The target was a membrane dipeptidase from the Terrabacteria group: MEARPRADGVGPDRTTGGRGVLVVNPGEARYDHARAEDARAFHRSTPVVDGHADSILGVLAVERTLVARSDRGHLDFPRARDGGLSATIQAAWPAPATYSTALVRVTVQVEAIRDEIDRSEGRAVLARCAADIDDAFVHGRLAVLIDVEGAEALHGDLAVFRSLYRAGVRVFQPVWNHRNAAADGVEEEDRGGGLSAFGRALVAEANRLGVAIDLSHIVARGFDEAIDLSAHPVLFTHGNCRALFDHRRNLRDDQIRRLAERGGVFGISYVATFMGEGEVTVSHVADRVDHAVQVAGPHHVGLGSDWDGTDLLPRGLESAELLPNLTAELMARGYGREDLQAILGGNYLRAFRQIYGA

The starting design was a minibinder of 78 residues: SKKKEMERVRRDLSNVDKFVIQIRFWVEVEQNEEELEDLKEQLKKNLDEAKRLKKILVENQKYVKGIPGYDKFLKKYD

The site consisted largely of target loops, including W93 to T98 and G309 to L312, bordered by helices bearing L60, A61, R105 and V108. The binder lay against it mainly through the first of its three helices. Every structure and binding outcome described here came from computation, not from experiment.

The predicted binding call for F25->A against the target was a loss. In the starting design, F25 on the first helix rested against the target's L60, whereas the variant could not be placed with confidence. Alanine probably could not reach the leucine, so a hydrophobic contact was given up.

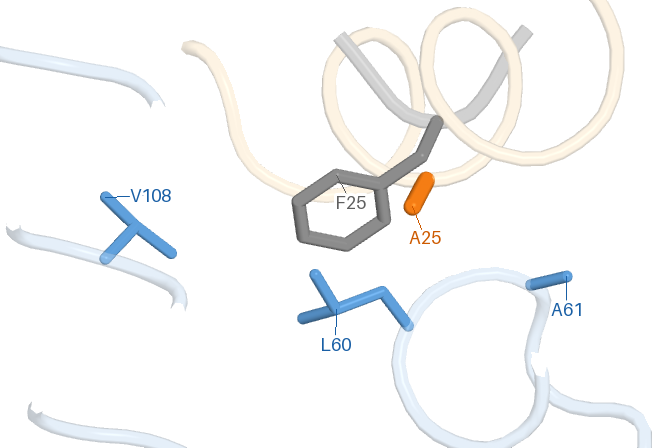
F25->A is shown with the old side chain in gray, the new one in orange, and target residues L60, A61 and V108 in blue. Dashes in these pictures mark polar contacts in a single prediction; the text counts only contacts that most of the models share.

Versus the running best, still the starting design, W26->D was predicted to bind worse. W26, late in the first helix, had packed against the target's R105 and V108, and the variant had no reliable pose. Although aspartate can pair with arginine, this patch seemed to need the broad nonpolar face of the ring.

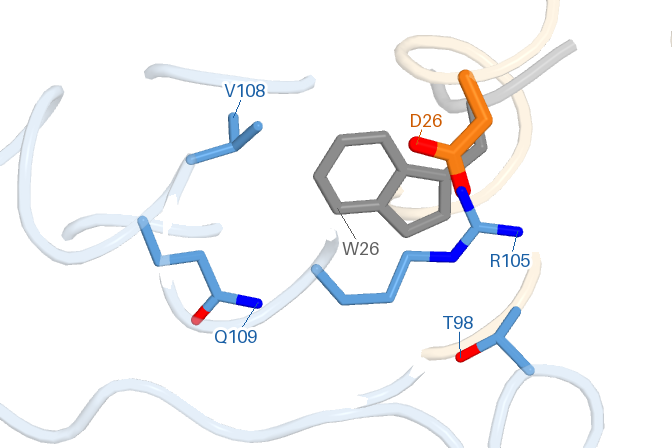
W26->D is shown with target residues T98, R105, V108 and Q109.

Relative to the running best, K18->F made the design a poorer predicted binder. K18, midway along the first helix, had lain against the target's W93 and hydrogen-bonded to the backbone of its G309. Phenylalanine cannot donate that bond, a possible cost, but no dependable pose emerged to show what happened.

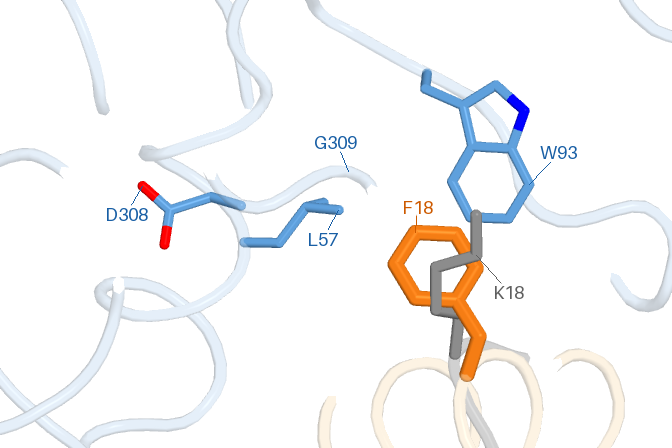
K18->F is shown with target residues L57, W93, D308 and G309.

The computed binding call for I23->S was a loss. I23 on the first helix had covered the target's A97, and with serine the binder's placement became uncertain. A small polar side chain was presumably a poor partner for the alanine methyl group.

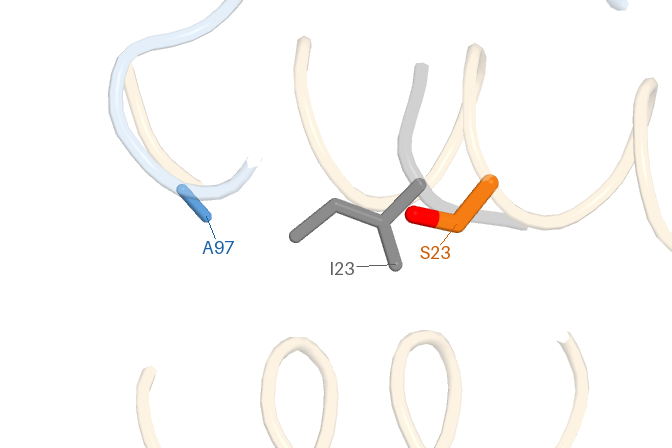
I23->S is shown beside target residue A97.

Versus the running best, I21->E was expected to bind worse. I21 on the first helix had touched the target's A61, and the variant gave no trustworthy pose. Glutamate may have been disfavored because it brought negative charge to a nonpolar patch near the target's E63.

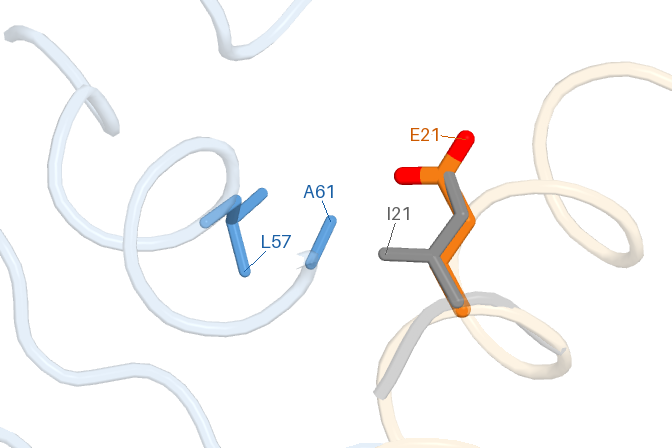
I21->E is laid onto the earlier design's pose, with target residues L57 and A61.

Relative to the running best, Q22->H gave a poorer modelled binder. From the first helix, Q22 had hydrogen-bonded to the target backbone at W93 and A95 and packed against P94 and A95. The variant could not be positioned reliably. Backbone groups demand precise geometry of their partners, which a histidine ring probably could not supply. The starting design remained the running best.

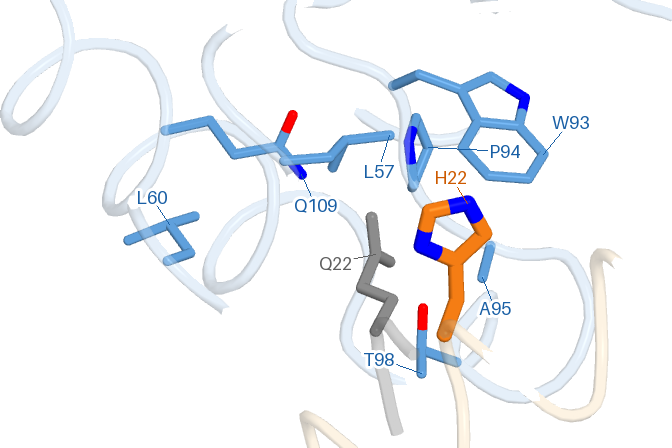
Q22->H is shown with target residues including W93, P94 and A95.

The predicted binding call for R11->Y with F19->E was a large gain. Both positions lay on the first helix. R11 had held a positive charge near the target's R248, whereas Y11 lightly brushed the target's N177, R248, R249, T273 and F274. F19 had contacted the target's W93, A95, P96 and W176, of which E19 kept W93 and P96. The binder's R8 also gained a salt bridge to the target's E187 and came against R248, despite their like charges.

Relief of repulsion at position 11 was a plausible contributor, but neither mutation was tested alone. Both were carried forward in the new running best.

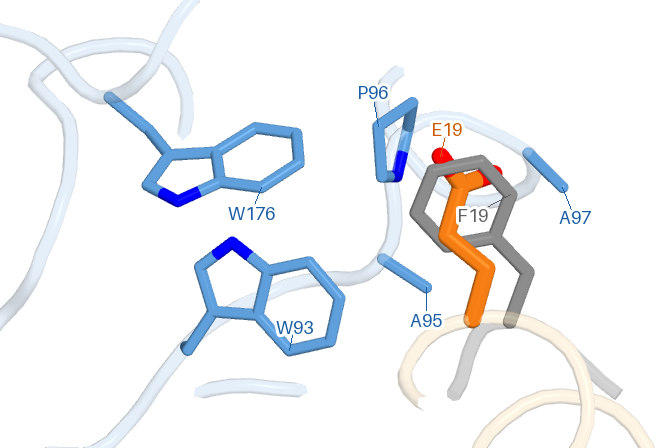
F19->E is shown with target residues W93, A95, P96, A97 and W176.

Versus the running best, E7->I with F73->L was predicted to bind better. On the first helix, E7 had lain against the target's E277, and I7 extended that contact to F245 and T273. On the third helix, F73 had touched the target's D311, while L73 found no steady partner. The binder's Y70 gained contact with the target's L312, and its R8 lost the interactions with E187 and R248.

Replacing an acid beside another acid with a hydrophobic group may have helped, although the two mutations were not separated. Both were kept.

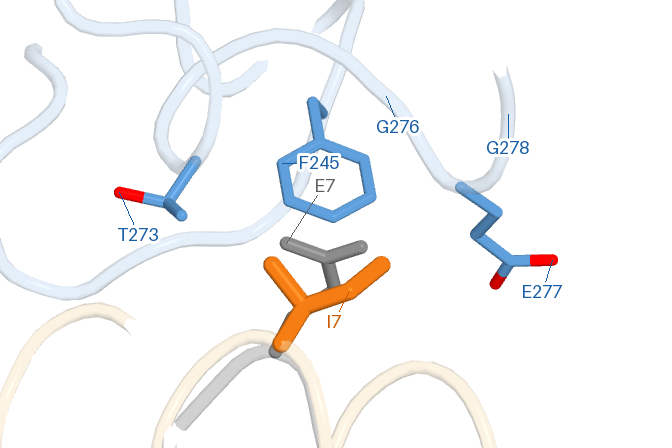
E7->I is shown with target residues including F245, T273 and E277.

Relative to the running best, K18->W made a roughly equivalent predicted binder, and it was not kept. Tryptophan preserved the lysine's contacts with the target's L57, W93 and G309 and added D308, while other contacts came and went along the interface. An aromatic ring was thus tolerated here. The earlier loss with phenylalanine could have reflected either the different ring or the different surrounding sequence.

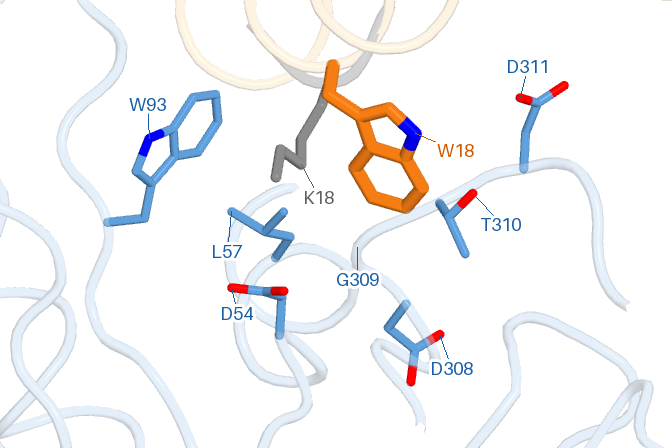
K18->W is shown with target residues including L57, W93, D308 and G309.

The computed binding call for Q22->H with I23->W was a large loss, and the pair was dropped. Q22 had bonded to the target backbone at W93 and A95, and I23 had covered the target's A97, but the variant had no credible pose. Histidine had already been unfavorable alone. A bulky tryptophan may have crowded the same loop, though its share was unknown.

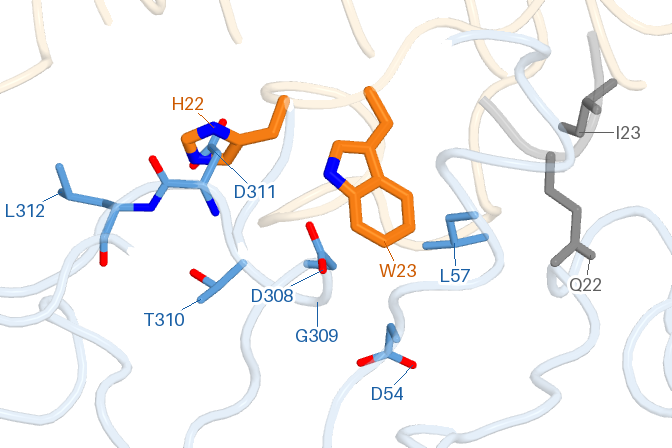
Q22->H and I23->W are laid onto the earlier design's pose, with target residues D54, L57 and D308 to L312.

Versus the running best, E19->S was predicted to bind far worse, so E19 stayed. Glutamate had rested on the target's W93 and P96, and the serine variant could not be placed confidently. Since phenylalanine and glutamate both reached those residues, serine was probably too short to fill the space.

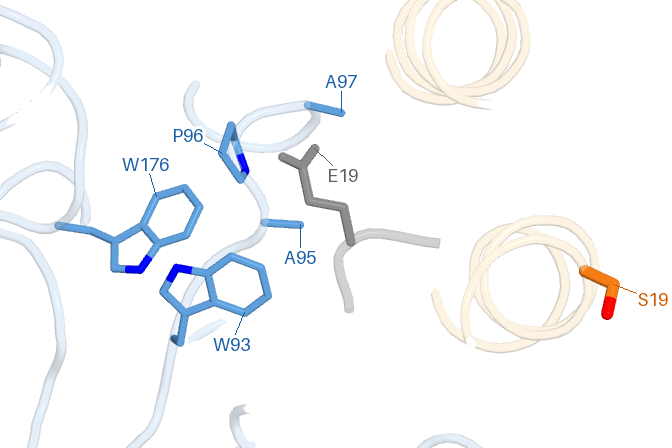
E19->S is laid onto the earlier design's pose, with target residues including W93, P96 and W176.

Relative to the running best, R10->L made the design a better predicted binder. R10 on the first helix had packed against the target's T273 and L312 and formed a salt bridge with its D311. Leucine kept the packing without the bridge. Nearby, the binder's Y11 and S14 gained hydrogen bonds to the target's R249 and T310, respectively, and I7 shifted from the target's E277 to G276.

A compact hydrophobic side chain apparently seated the helix well enough to outweigh the lost charge pair. The mutation was carried forward.

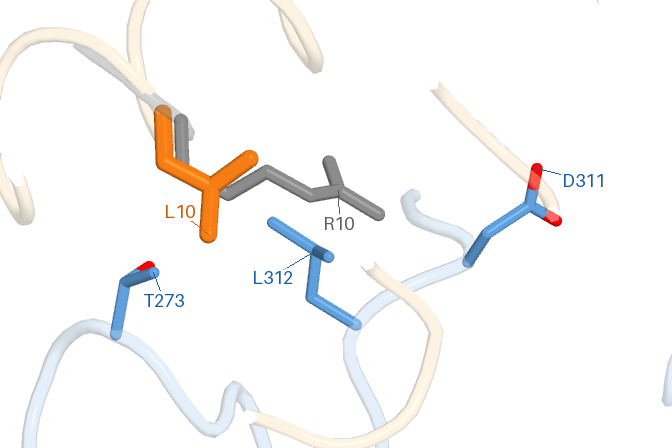
R10->L is shown with target residues T273, D311 and L312.

The predicted binding call for G66->N was essentially no change, and glycine was retained. Either residue in this binder loop only grazed the target's G278 and E279, which suggested a peripheral position. A new contact between the binder's W26 and the target's T98 brought no evident benefit.

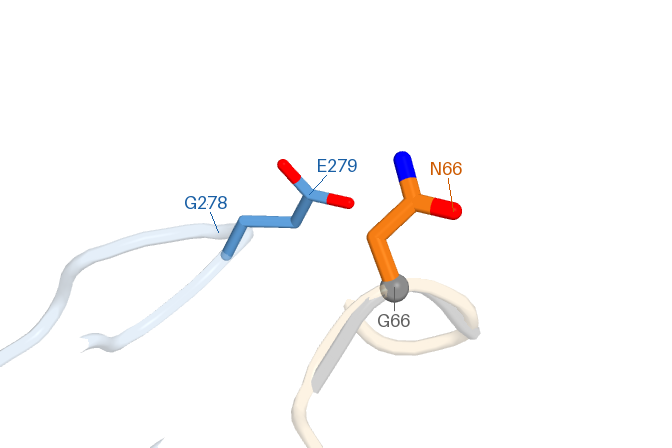
G66->N is shown with target residues G278 and E279.

Versus the running best, Q22->F with G66->Y was expected to bind worse, and neither was kept. F22 packed against the target's L57, W93, A95, T98 and R105 but lacked the glutamine's hydrogen bonds to the backbone. Y66 settled on the target's G278, which the binder's I67 no longer touched, and the binder's K72 lost its packing against the target's D311. Broader packing seemed a poor exchange for the hydrogen bonds, although the loop mutation could also have contributed.

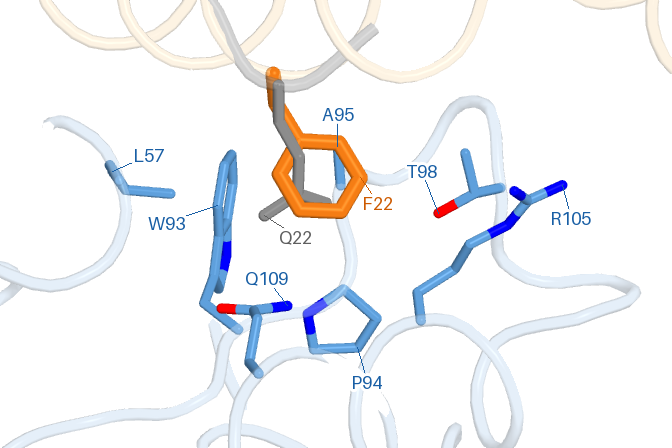
Q22->F is shown with target residues including L57, W93, A95, T98 and R105.

Relative to the running best, L73->W gave a poorer modelled binder, so leucine stayed. By this stage L73 on the third helix rested against the target's L312, whereas tryptophan only skimmed D311 and L312. The binder also lost the hydrogen bond from its S14 to T310 and the salt bridge from its K76 to D311. The larger ring may have nudged the binder off this part of the target loop.

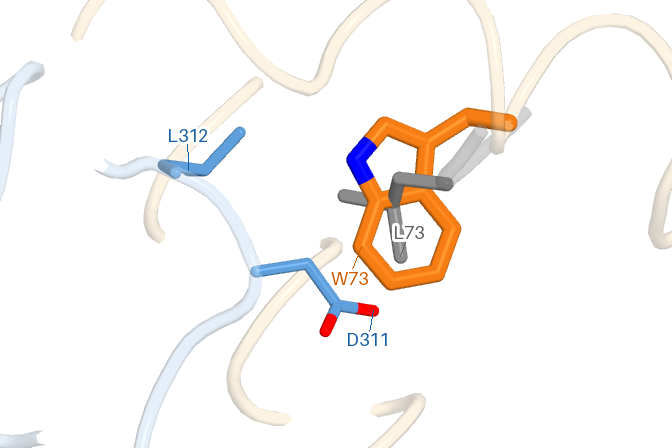
L73->W is shown with target residues D311 and L312.

The computed binding call for K3->Y with G66->S was about no change, and the pair was not adopted. Early in the first helix, K3 had scarcely reached the target's G276 and G278. Y3 packed against the target's F245 and G276 and hydrogen-bonded to the G276 backbone, while S66 remained as marginal as glycine. The binder's I7 and Q22 lost contact with G276 and P94, respectively, which may have offset the additions.

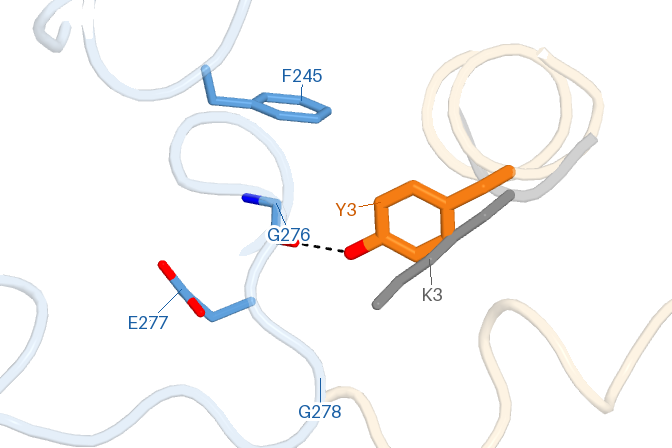
K3->Y is shown with target residues F245, G276, E277 and G278.

Versus the running best, I21->K with D38->T was predicted to bind about equally well, and neither was carried forward. I21 now made only glancing contact with the target's L57 and A61. Lysine packed against both and formed a salt bridge with the target's E63, consistent with a patch that accepted positive charge more readily than negative. Position 38 on the second helix had no steady target contact in either form, and the binder's K72 lost packing against the target's D311. The contacts did not clearly explain why the new bridge brought no gain.

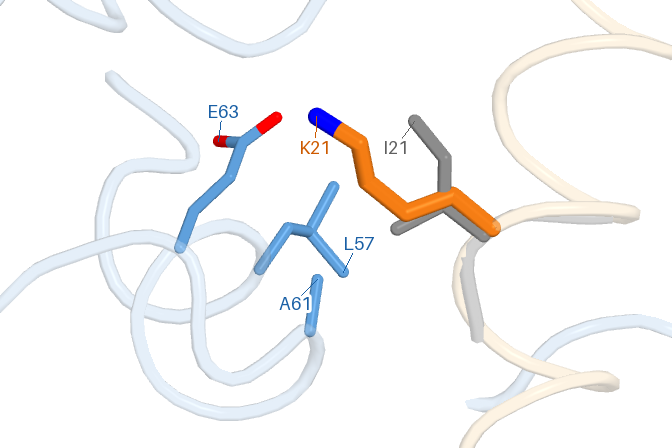
I21->K is shown with target residues L57, A61 and E63.

The best design overall carried E7->I, R10->L, R11->Y, F19->E and F73->L. It was predicted to bind far better than the start, with a confidently modelled interface.

Its sequence was: SKKKEMIRVLYDLSNVDKEVIQIRFWVEVEQNEEELEDLKEQLKKNLDEAKRLKKILVENQKYVKGIPGYDKLLKKYD

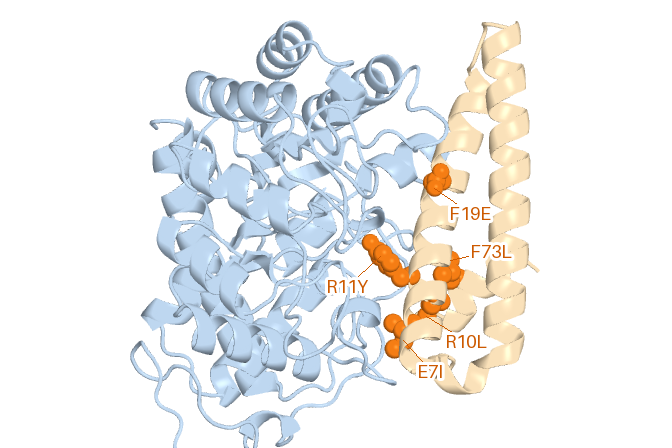
The final complex is shown with the target in pale blue, the binder in pale orange, and the side chains that differ from the start as orange spheres.

For this target, the predictions favored an interface carried by the binder's first helix. Early in that helix, they favored hydrophobic side chains at 7 and 10, facing the target's F245, T273 and L312, and a neutral tyrosine at 11 that bonded to the target's R249. Of these, only the leucine at 10 was tested alone. In the middle, they favored lysine or tryptophan at 18, a side chain at 19 long enough to reach the target's W93 and P96, and glutamine at 22 to bond with the target backbone. Farther along, the binder's I23, F25 and W26 supplied nonpolar cover for the target's A97, L60 and V108. The third helix added leucine at 73 against the target's L312, and lysines at 72 and 76 paired with its D311.

The predictions disfavored small side chains at binder positions 19, 23, 25 and 26, phenylalanine at 18, glutamate at 21, rings in place of Q22, and tryptophan at 73. They also suggested avoiding charges at 7 and 11 that matched the neighboring target residues. Extra contacts from positions 3 and 21 brought no clear predicted advantage.